# Shaping a nanobody against a four-helix bundle

The target is a four-helix bundle protein from Bacteroidota, possibly one domain of a longer chain.

Target sequence: MSENSIIGQKSFEFAICIVNFYKKFTAEKKEFIISKQIMRSGTSIGANVREALNGQSKADFIHKLSIAQKECDETIYWLELLKATDYIEDLSSLTYIPEHWNYLKLLEALSSQARRTYNS

Starting nanobody: QVQLQESGGGLVQPGGSLRLSCAASGSISSIIEMGWYRQTPGNQRELVATITSGGGTDYADSLKGRFTISRENAENTVYLQMNSLKPEDTAIYYCKYFVLLEDLALESYWGQGTQVTVSS

The predicted pose of the binder on its target:
Amino acid sequence: MSENSIIGQKSFEFAICIVNFYKKFTAEKKEFIISKQIMRSGTSIGANVREALNGQSKADFIHKLSIAQKECDETIYWLELLKATDYIEDLSSLTYIPEHWNYLKLLEALSSQARRTYNS
Amino acid sequence: QVQLQESGGGLVQPGGSLRLSCAASGSISSIIEMGWYRQTPGNQRELVATITSGGGTDYADSLKGRFTISRENAENTVYLQMNSLKPEDTAIYYCKYFVLLEDLALESYWGQGTQVTVSS
């Protein structure tokens, strides 16, 4: 399978952003518990997207994309928790978050469309 | 926008073979699943075979062993090799692609259909 798919590329770019956020955030804030959750969930999005794109059935594609969506939701939850607890003042202070936030919302819409298409 | 081009149908004697092909062109980010369906007058289209980007295949139980689906990734082309053809295999055969478009929409596309006639 070619790795030139748009969702594959975007999810990997997001994973890079998460790794860079983790490195800077732990160094500056000395917070290591919530940030490890963000690292795991944020990088898992792209891993599950890649598995979906190489699925062994249409159902496998939909299932793996649903898992990627759940990892997006979890990552968003942890970032919002960091904001609500004053570890970060603004989610936009992560340079890539506004751009990648739109991608996460598109991934959720894509996952919902895929489930609807499968059941119809 | 995606266009499908089917070929390979025709008239064949019982016991004969045909190979159908279907090539896709257009703005495709990823091909998730490709397949073949067939339809006789007055009936719904029925599954013949599918193949996913990961190589997983599925066949209608009655056709397993006689029909083989395969793909050529470099050409965005799916094939159906039909062996040991019987008069009951007479139908219009349609290819179907389930794809992720470059704008992240999930869509299904159908070919125009190709007639396969198996006559004694």
């Amino acid at each position: 399978m070619s790795e030139n798919s748009i969702i594959g590329q975007k999810s990997f770019e997001f994973a890079i952003c998460i790794v860079n956020f983790y490195k800077k955030f732990t160094a500056e804030k000395k917070e290591f518990i919530i940030s490890k959750q963000i690292m795991r969930s944020g990088t898992s999005i792209g891993a599950n997207v890649r598995e979906a794109l190489n699925g062994q059935s249409k159902a496998d594609f939909i299932h793996k994309l649903s898992i990627a969506q759940k990892e997006c939701d979890e990552t968003i939850y942890w970032l919002e928790l960091l904001k609500a607890t004053d570890y970060i003042e603004d989610l936009s202070s992560l340079t890539y978050i506004p751009e990648h936030w739109n991608y996460l919302k598109l991934l959720e819409a894509l996952s919902s469309q895929a489930r609807r298409t499968y059941n119809s | 926008q995606v266009q499908l081009q089917e070929s390979g149908g025709g008239l064949v004697q019982p016991g004969g073979s045909l190979r159908l092909s279907c090539a896709a062109s257009g703005s495709i980010s990823s091909i998730i699943e490709m397949g073949w369906y067939r339809q006789t007058p007055g009936n719904q289209r029925e599954l013949v075979a599918t193949i996913t980007s990961g190589g997983g295949t599925d066949y209608a139980d009655s056709l397993k062993g006689r029909f083989t689906i395969s793909r050529e990734n470099a050409e965005n082309t799916v094939y159906l090799q039909m062996n040991s053809l019987k008069p009951e295999d007479t139908a219009i055969y349609y290819c179907k692609y389930f794809v992720l478009l470059e704008d992240l929409a999930l869509e299904s596309y159908w070919g125009q259909g190709t007639q396969v006639t198996v006559s004694s």

The target site joins three regions: the N-terminus through I7, a loop and its flanking helices from L53 to F61, and a helical face from L106 to T117. Numbering is sequential along each chain and follows no antibody scheme. All structures and outcomes here are model predictions, untested by experiment.

Each variant is made from, and compared with, the working design: the best so far, initially the starting nanobody.

## 1. I32→L

Binder I32, in CDR1, rests against target F61. Can its isomer leucine stand in?

Prediction: The change is computed to be highly unfavorable. No reliable bound arrangement emerges, so contacts cannot explain it; isoleucine's branching may matter.

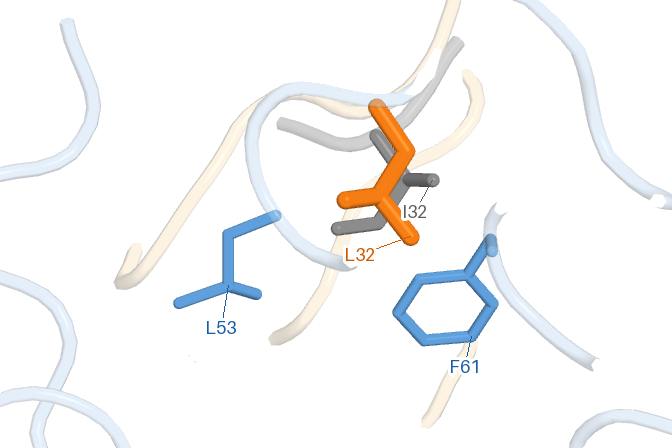
I32→L near target L53 and F61, with the old side chain gray, the new one orange and target residues blue. Here and below, any dashes link polar atoms that lie close in one sampled model; a bond that most other predictions lack is treated as absent in the text.

## 2. S53→G

In CDR2, S53 hydrogen-bonds to the backbone of target L53. What happens without its side chain?

Prediction: Removal is predicted to be harmless, but brings no gain, so serine stays. Glycine only grazes target M1, L53 and G55, suggesting that the bond contributes little.

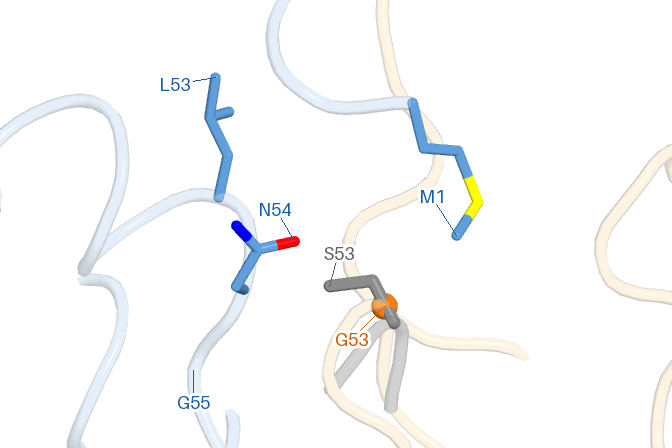
S53→G beside target M1, L53 and G55.

## 3. I32→L + F98→L

Binder I32 touches target F61, while F98 in CDR3 touches target K58, F61 and T117. How do two leucines fare?

Prediction: The modelled interaction gets much weaker, with no trustworthy placement of the binder. I32→L was damaging alone, so the second change's share is unclear.

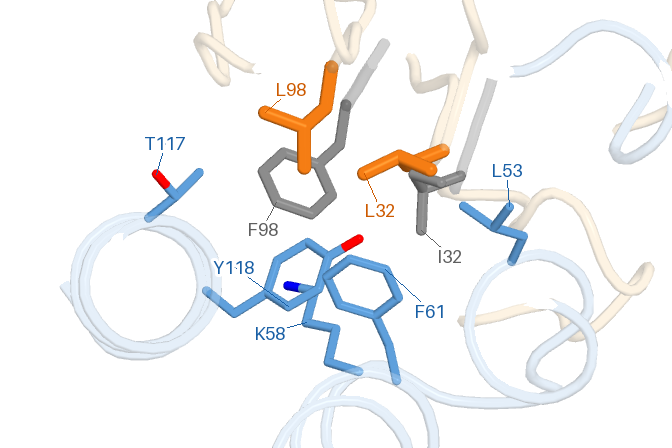
I32→L + F98→L among target L53, K58, F61 and T117.

## 4. G56→A + F98→T

The backbone of binder G56 hydrogen-bonds to target Q56, and binder F98 lies against target K58, F61 and T117. What if the first grows and the second shrinks?

Prediction: The pair is predicted to diminish binding sharply, leaving the complex uncertain. A strained CDR2 turn or lost aromatic packing could be responsible.

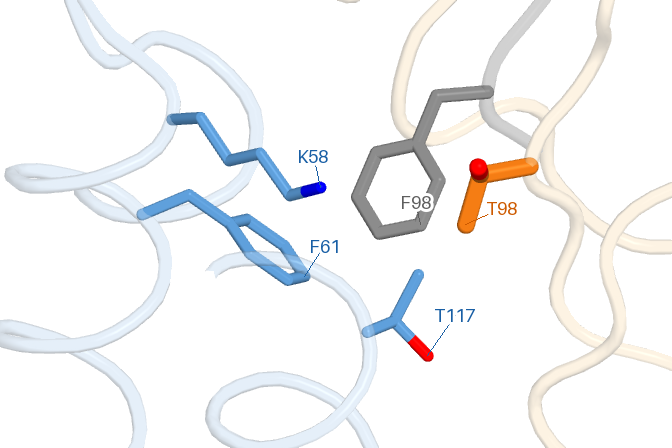
F98→T with target K58, F61 and T117.

## 5. S30→W

S30, in CDR1, only brushes target S5 and L53. What does a bulky tryptophan do here?

Prediction: It is predicted to boost binding, and joins the working design. W30 contacts target M1, S2, S5 and L53 and hydrogen-bonds to that leucine's backbone. Its broad ring probably covers surface that serine cannot reach.

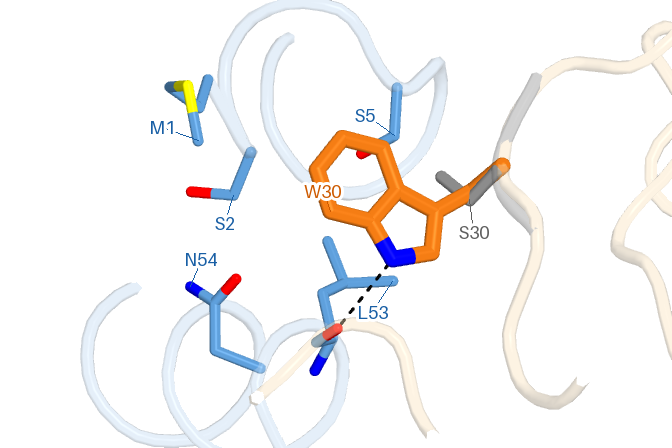
S30→W among target M1, S2, S5 and L53.

## 6. F98→L

Can leucine alone replace binder F98 against target K58, F61 and T117?

Prediction: The swap is computed to be unfavorable. Leucine keeps target K58 and T117 but loses F61, suggesting that ring-to-ring contact matters. Elsewhere, binder E33 gains a salt bridge to target K58 and binder L104 reaches target Y103, while binder L100 leaves target I7.

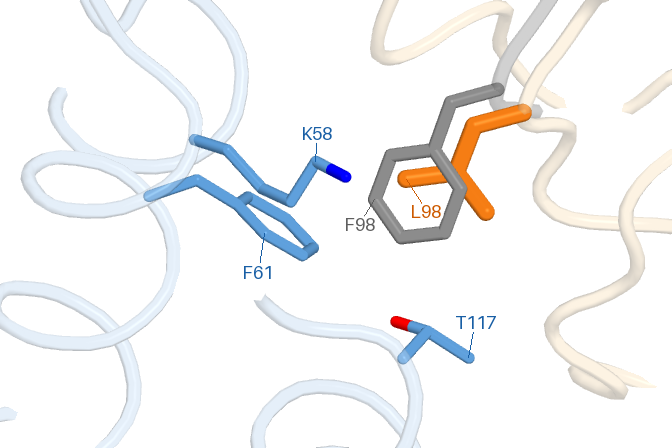
F98→L beside target K58, F61 and T117.

## 7. W30→S + L106→I

Binder W30 covers the target's N-terminus and L53; binder L106, in CDR3, meets target F61, L110, Q113 and A114. What follows from serine and isoleucine at these positions?

Prediction: Together they are predicted to be very harmful. I106 keeps those neighbors and adds target T117, but S30 hardly reaches the target. Losing tryptophan likely accounts for some of the cost; isoleucine's effect is not isolated.

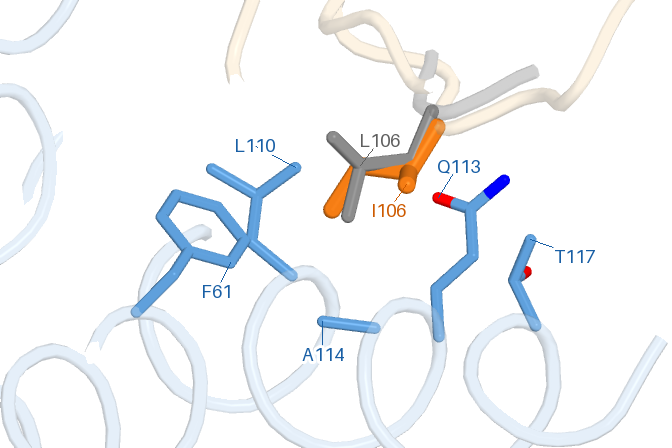
L106→I against target F61, L110, Q113, A114 and T117.

## 8. G54→R

G54, in CDR2, uses its backbone to hydrogen-bond with target Q56 and the backbone of target G55. How does arginine suit this spot?

Prediction: Modelled binding gets far weaker, and no dependable complex forms. A long side chain may prevent the two loops from approaching closely.

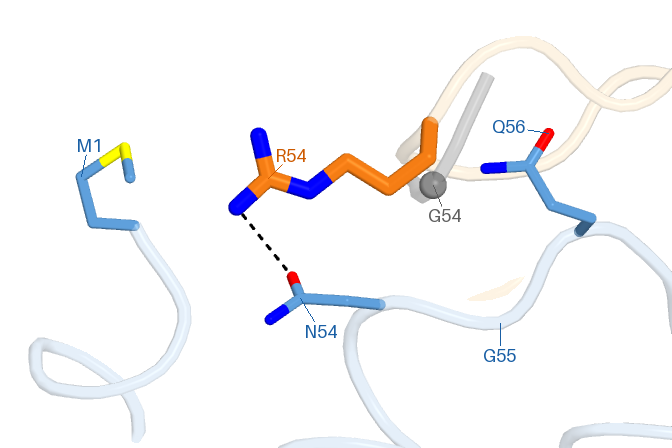
G54→R near target N54, G55 and Q56.

## 9. L104→P + L106→H

Binder L104 touches target I6 and the target's own L106. Binder L106 sits against target F61, L110, Q113 and A114. What do proline and histidine bring?

Prediction: This variant is computed to be strongly unfavorable, with its binding geometry unresolved. Proline may distort CDR3, and polar histidine may suit this largely nonpolar surface poorly.

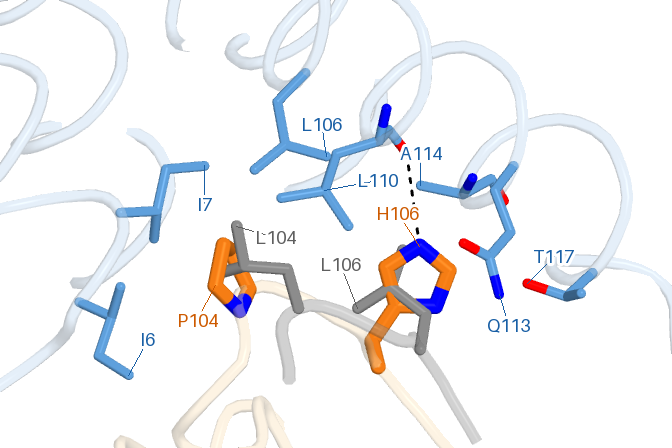
L104→P + L106→H facing target I6, L106, L110 and A114.

## 10. G56→V

Binder G56 bonds to target Q56 through its backbone. What does adding a branched side chain do?

Prediction: Valine is predicted to diminish binding greatly. It touches target Q56, but the hydrogen bonds from binder positions 54 and 56 vanish, and binder T52 leaves target S57. Its bulk seems to pry the loops apart.

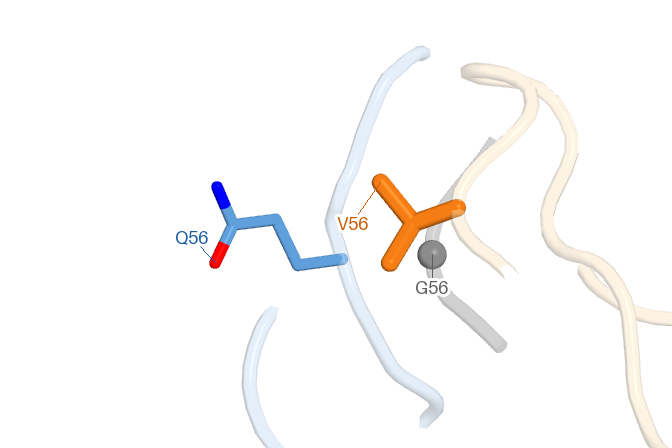
G56→V beside target Q56.

## 11. T52→A

T52, in CDR2, hydrogen-bonds to the backbone of target G55 and touches target Q56 and S57. How does alanine, with no hydroxyl, compare?

Prediction: Alanine is predicted to be helpful, and the working design now carries W30 and A52. The packing remains, and binder E33 gains a hydrogen bond to the backbone of target K58. A smaller residue may let the surfaces settle together.

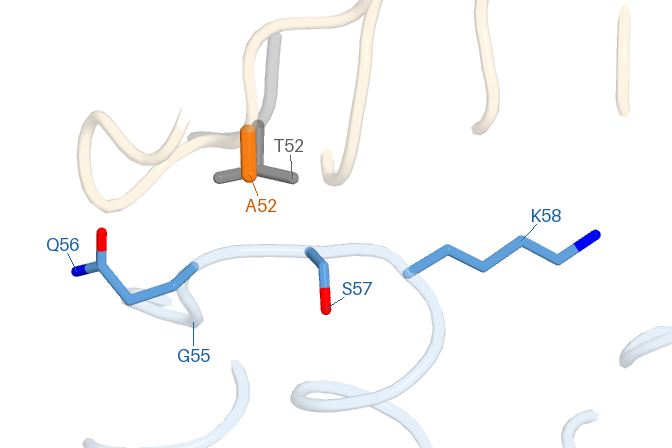
T52→A along target G55, Q56, S57 and K58.

## 12. F98→Q

Binder F98 now contacts target K58 and F61. Can a flexible, polar glutamine serve?

Prediction: The modelled interaction gets much weaker. Glutamine touches and hydrogen-bonds to target K58 but abandons F61, and binder E33 no longer packs against that lysine. Although repulsion between binder K96 and target K58 eases, losing the ring apparently outweighs the gains.

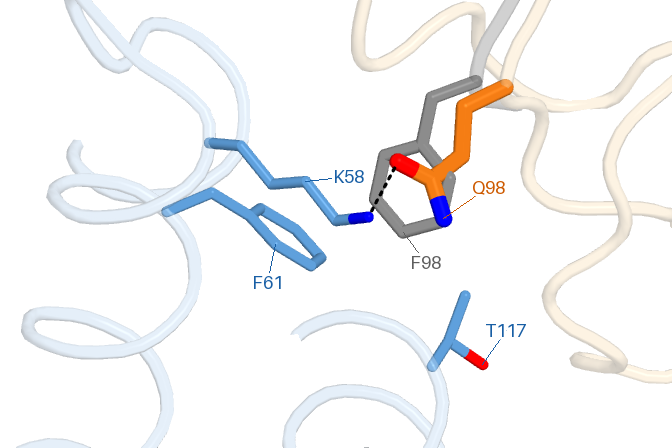
F98→Q near target K58, F61 and T117.

## 13. S29→F + A52→T

S29, in CDR1, hydrogen-bonds to the backbone of target I6; binder A52 touches target Q56 and S57. What comes of adding a ring and restoring threonine?

Prediction: The combination is predicted to be very harmful, and yields no credible complex. It undoes a helpful change and removes serine's hydroxyl; both may contribute.

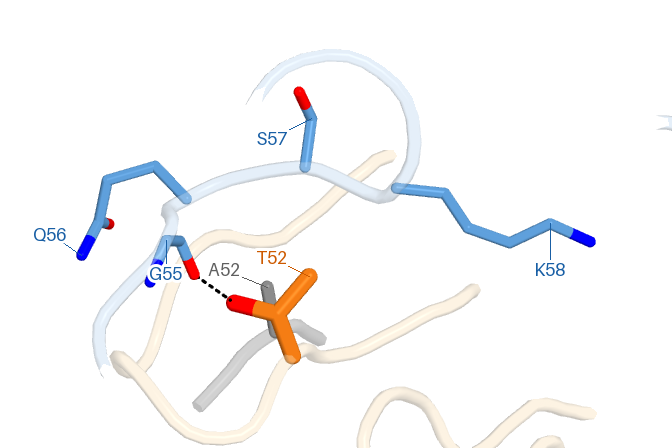
A52→T beside target G55, Q56, S57 and K58.

## 14. G54→K + E102→L

Binder G54 bonds to target G55 and Q56, while E102 in CDR3 now only skims target I6. How do lysine and leucine perform?

Prediction: They are computed to be highly unfavorable. L102 settles against target I6 and K54 against target N54, but binder positions 54 and 56 lose their backbone bonds. Given arginine's result, lysine is the likelier cause.

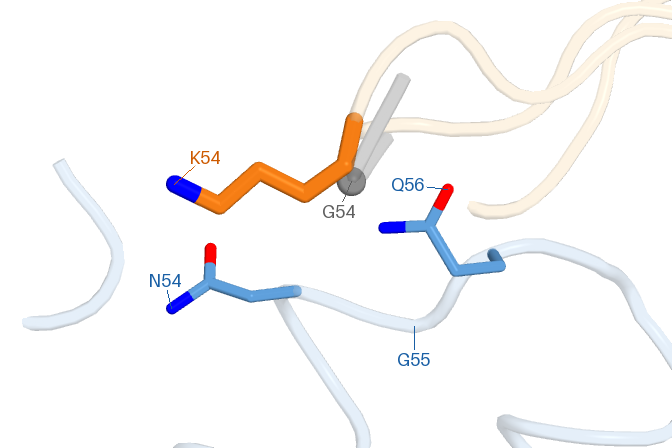
G54→K with target N54, G55 and Q56.

## 15. S29→D + F98→Y

Binder S29 bonds to the backbone of target I6, and binder F98 meets target K58 and F61. What do a carboxylate and an added hydroxyl do?

Prediction: The modelled interaction gets stronger, and both changes enter the working design. D29 keeps the backbone bond, adds a hydrogen bond to target S5 and packs against S5 and I6. Y98 retains the ring contacts and hydrogen-bonds to target T117. Aspartate often suits the start of a helix, but neither change can be credited separately.

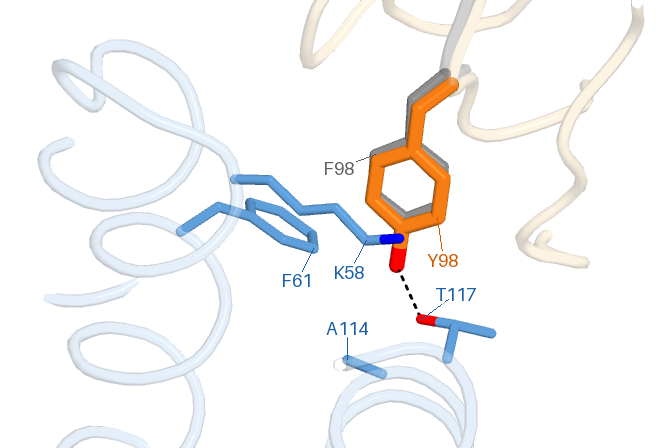
F98→Y among target K58, F61, A114 and T117.

## 16. D29→F

Binder D29 hydrogen-bonds to target S5 and the I6 backbone. Can aromatic packing take over?

Prediction: Phenylalanine is predicted to diminish binding severely. It touches target N4, S5 and I6 without either bond. Binder W30 also loses target S5, and binder L100 loses target I7 and L110, suggesting that the ring displaces neighboring contacts.

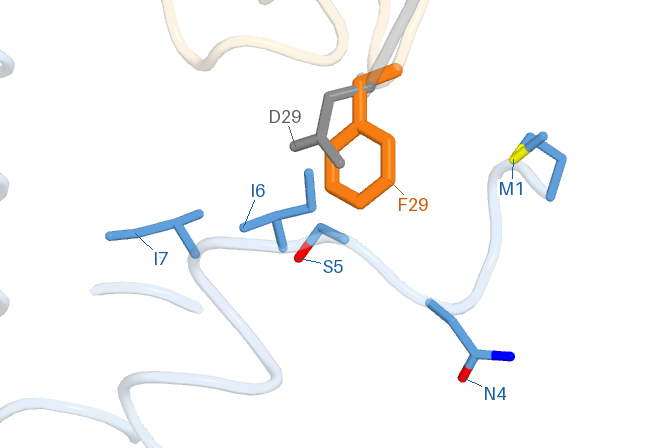
D29→F near target N4, S5 and I6.

## 17. G54→H

Binder G54 still bonds to target G55 and Q56. Does histidine, shorter than arginine or lysine, behave differently?

Prediction: It too is computed to be strongly unfavorable. Histidine leans on target N54, and binder positions 54 and 56 lose their backbone bonds. Hydrogen bonds from binder K96 to target S120 and binder Y98 to target T117 also disappear. Bulk, or lost glycine flexibility, could explain all three replacements.

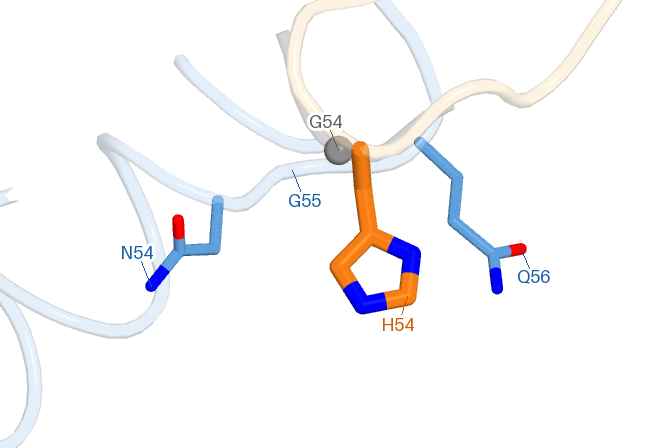
G54→H beside target N54, G55 and Q56.

## 18. L104→K

Binder L104 nestles among target I6, I7 and L106. Can lysine's long chain do the same?

Prediction: Lysine is predicted to be harmful. It keeps only target L106, and binder Y98 loses its packing against target T117. A charged tip probably suits this hydrophobic patch poorly.

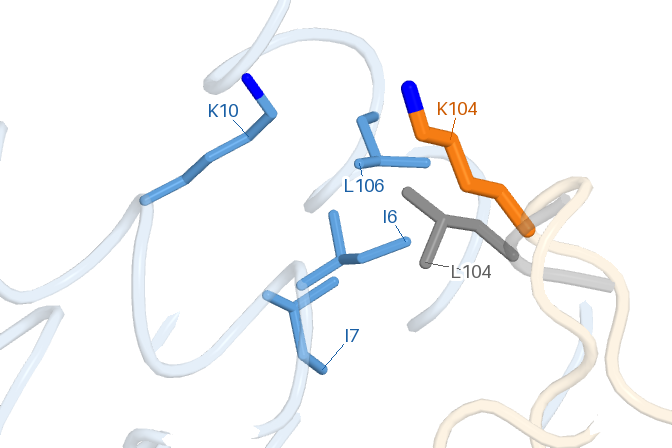
L104→K near target I6, I7, K10 and L106.

## 19. Y98→H + L106→Y

Binder Y98 spans target K58, F61 and T117; binder L106 touches target F61, L110, Q113 and A114. What if one ring shrinks while another is added?

Prediction: The modelled interaction gets weaker. H98 retains only target K58, while Y106 trades packing on target Q113 for T117. Binder L100 shifts from target I7 to F61, and binder K96 loses its bond to target S120. Histidine's shorter reach may contribute, though neither change is isolated.

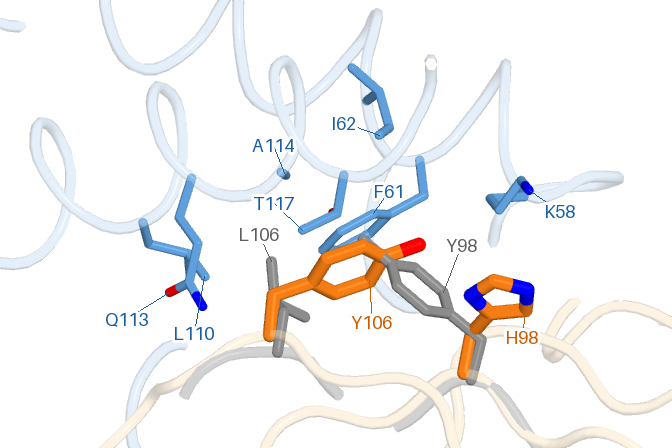
Y98→H + L106→Y facing target K58, F61, L110 and T117.

## What the target wants from a binder

The best design is variant 15, carrying S29→D + S30→W + T52→A + F98→Y. It is computed to be far more favorable than the start, with a confidently modelled interface.

Final sequence: QVQLQESGGGLVQPGGSLRLSCAASGSIDWIIEMGWYRQTPGNQRELVATIASGGGTDYADSLKGRFTISRENAENTVYLQMNSLKPEDTAIYYCKYYVLLEDLALESYWGQGTQVTVSS

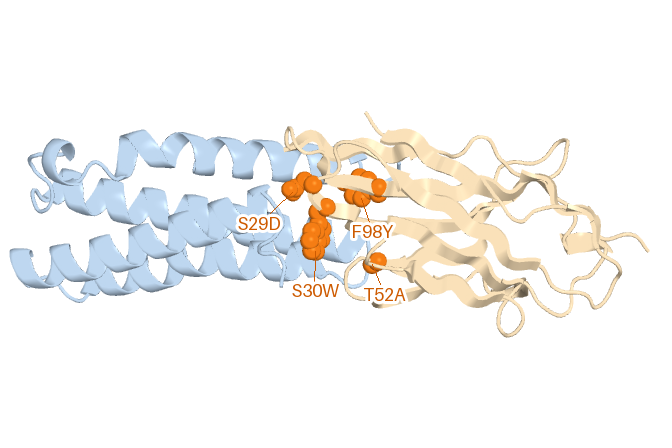
The final complex, with the target pale blue, the binder pale orange and side chains that differ from the start as orange spheres.

In CDR1, the predictions favor a small hydrogen-bonding residue at 29, tryptophan at 30 across the target's N-terminus and L53, and isoleucine at 32 against target F61. In CDR2, they favor compactness: alanine at 52, and glycines at 54 and 56 whose backbones bond to the target loop. The side chain at binder position 53 appears dispensable.

In CDR3, they favor tyrosine or phenylalanine at 98 to reach target F61, with leucines at 104 and 106 covering the hydrophobic helical surfaces. They argue against bulk at binder positions 54 and 56, phenylalanine at 29, leucine at 32, lysine at 104, and giving up the six-membered ring at 98.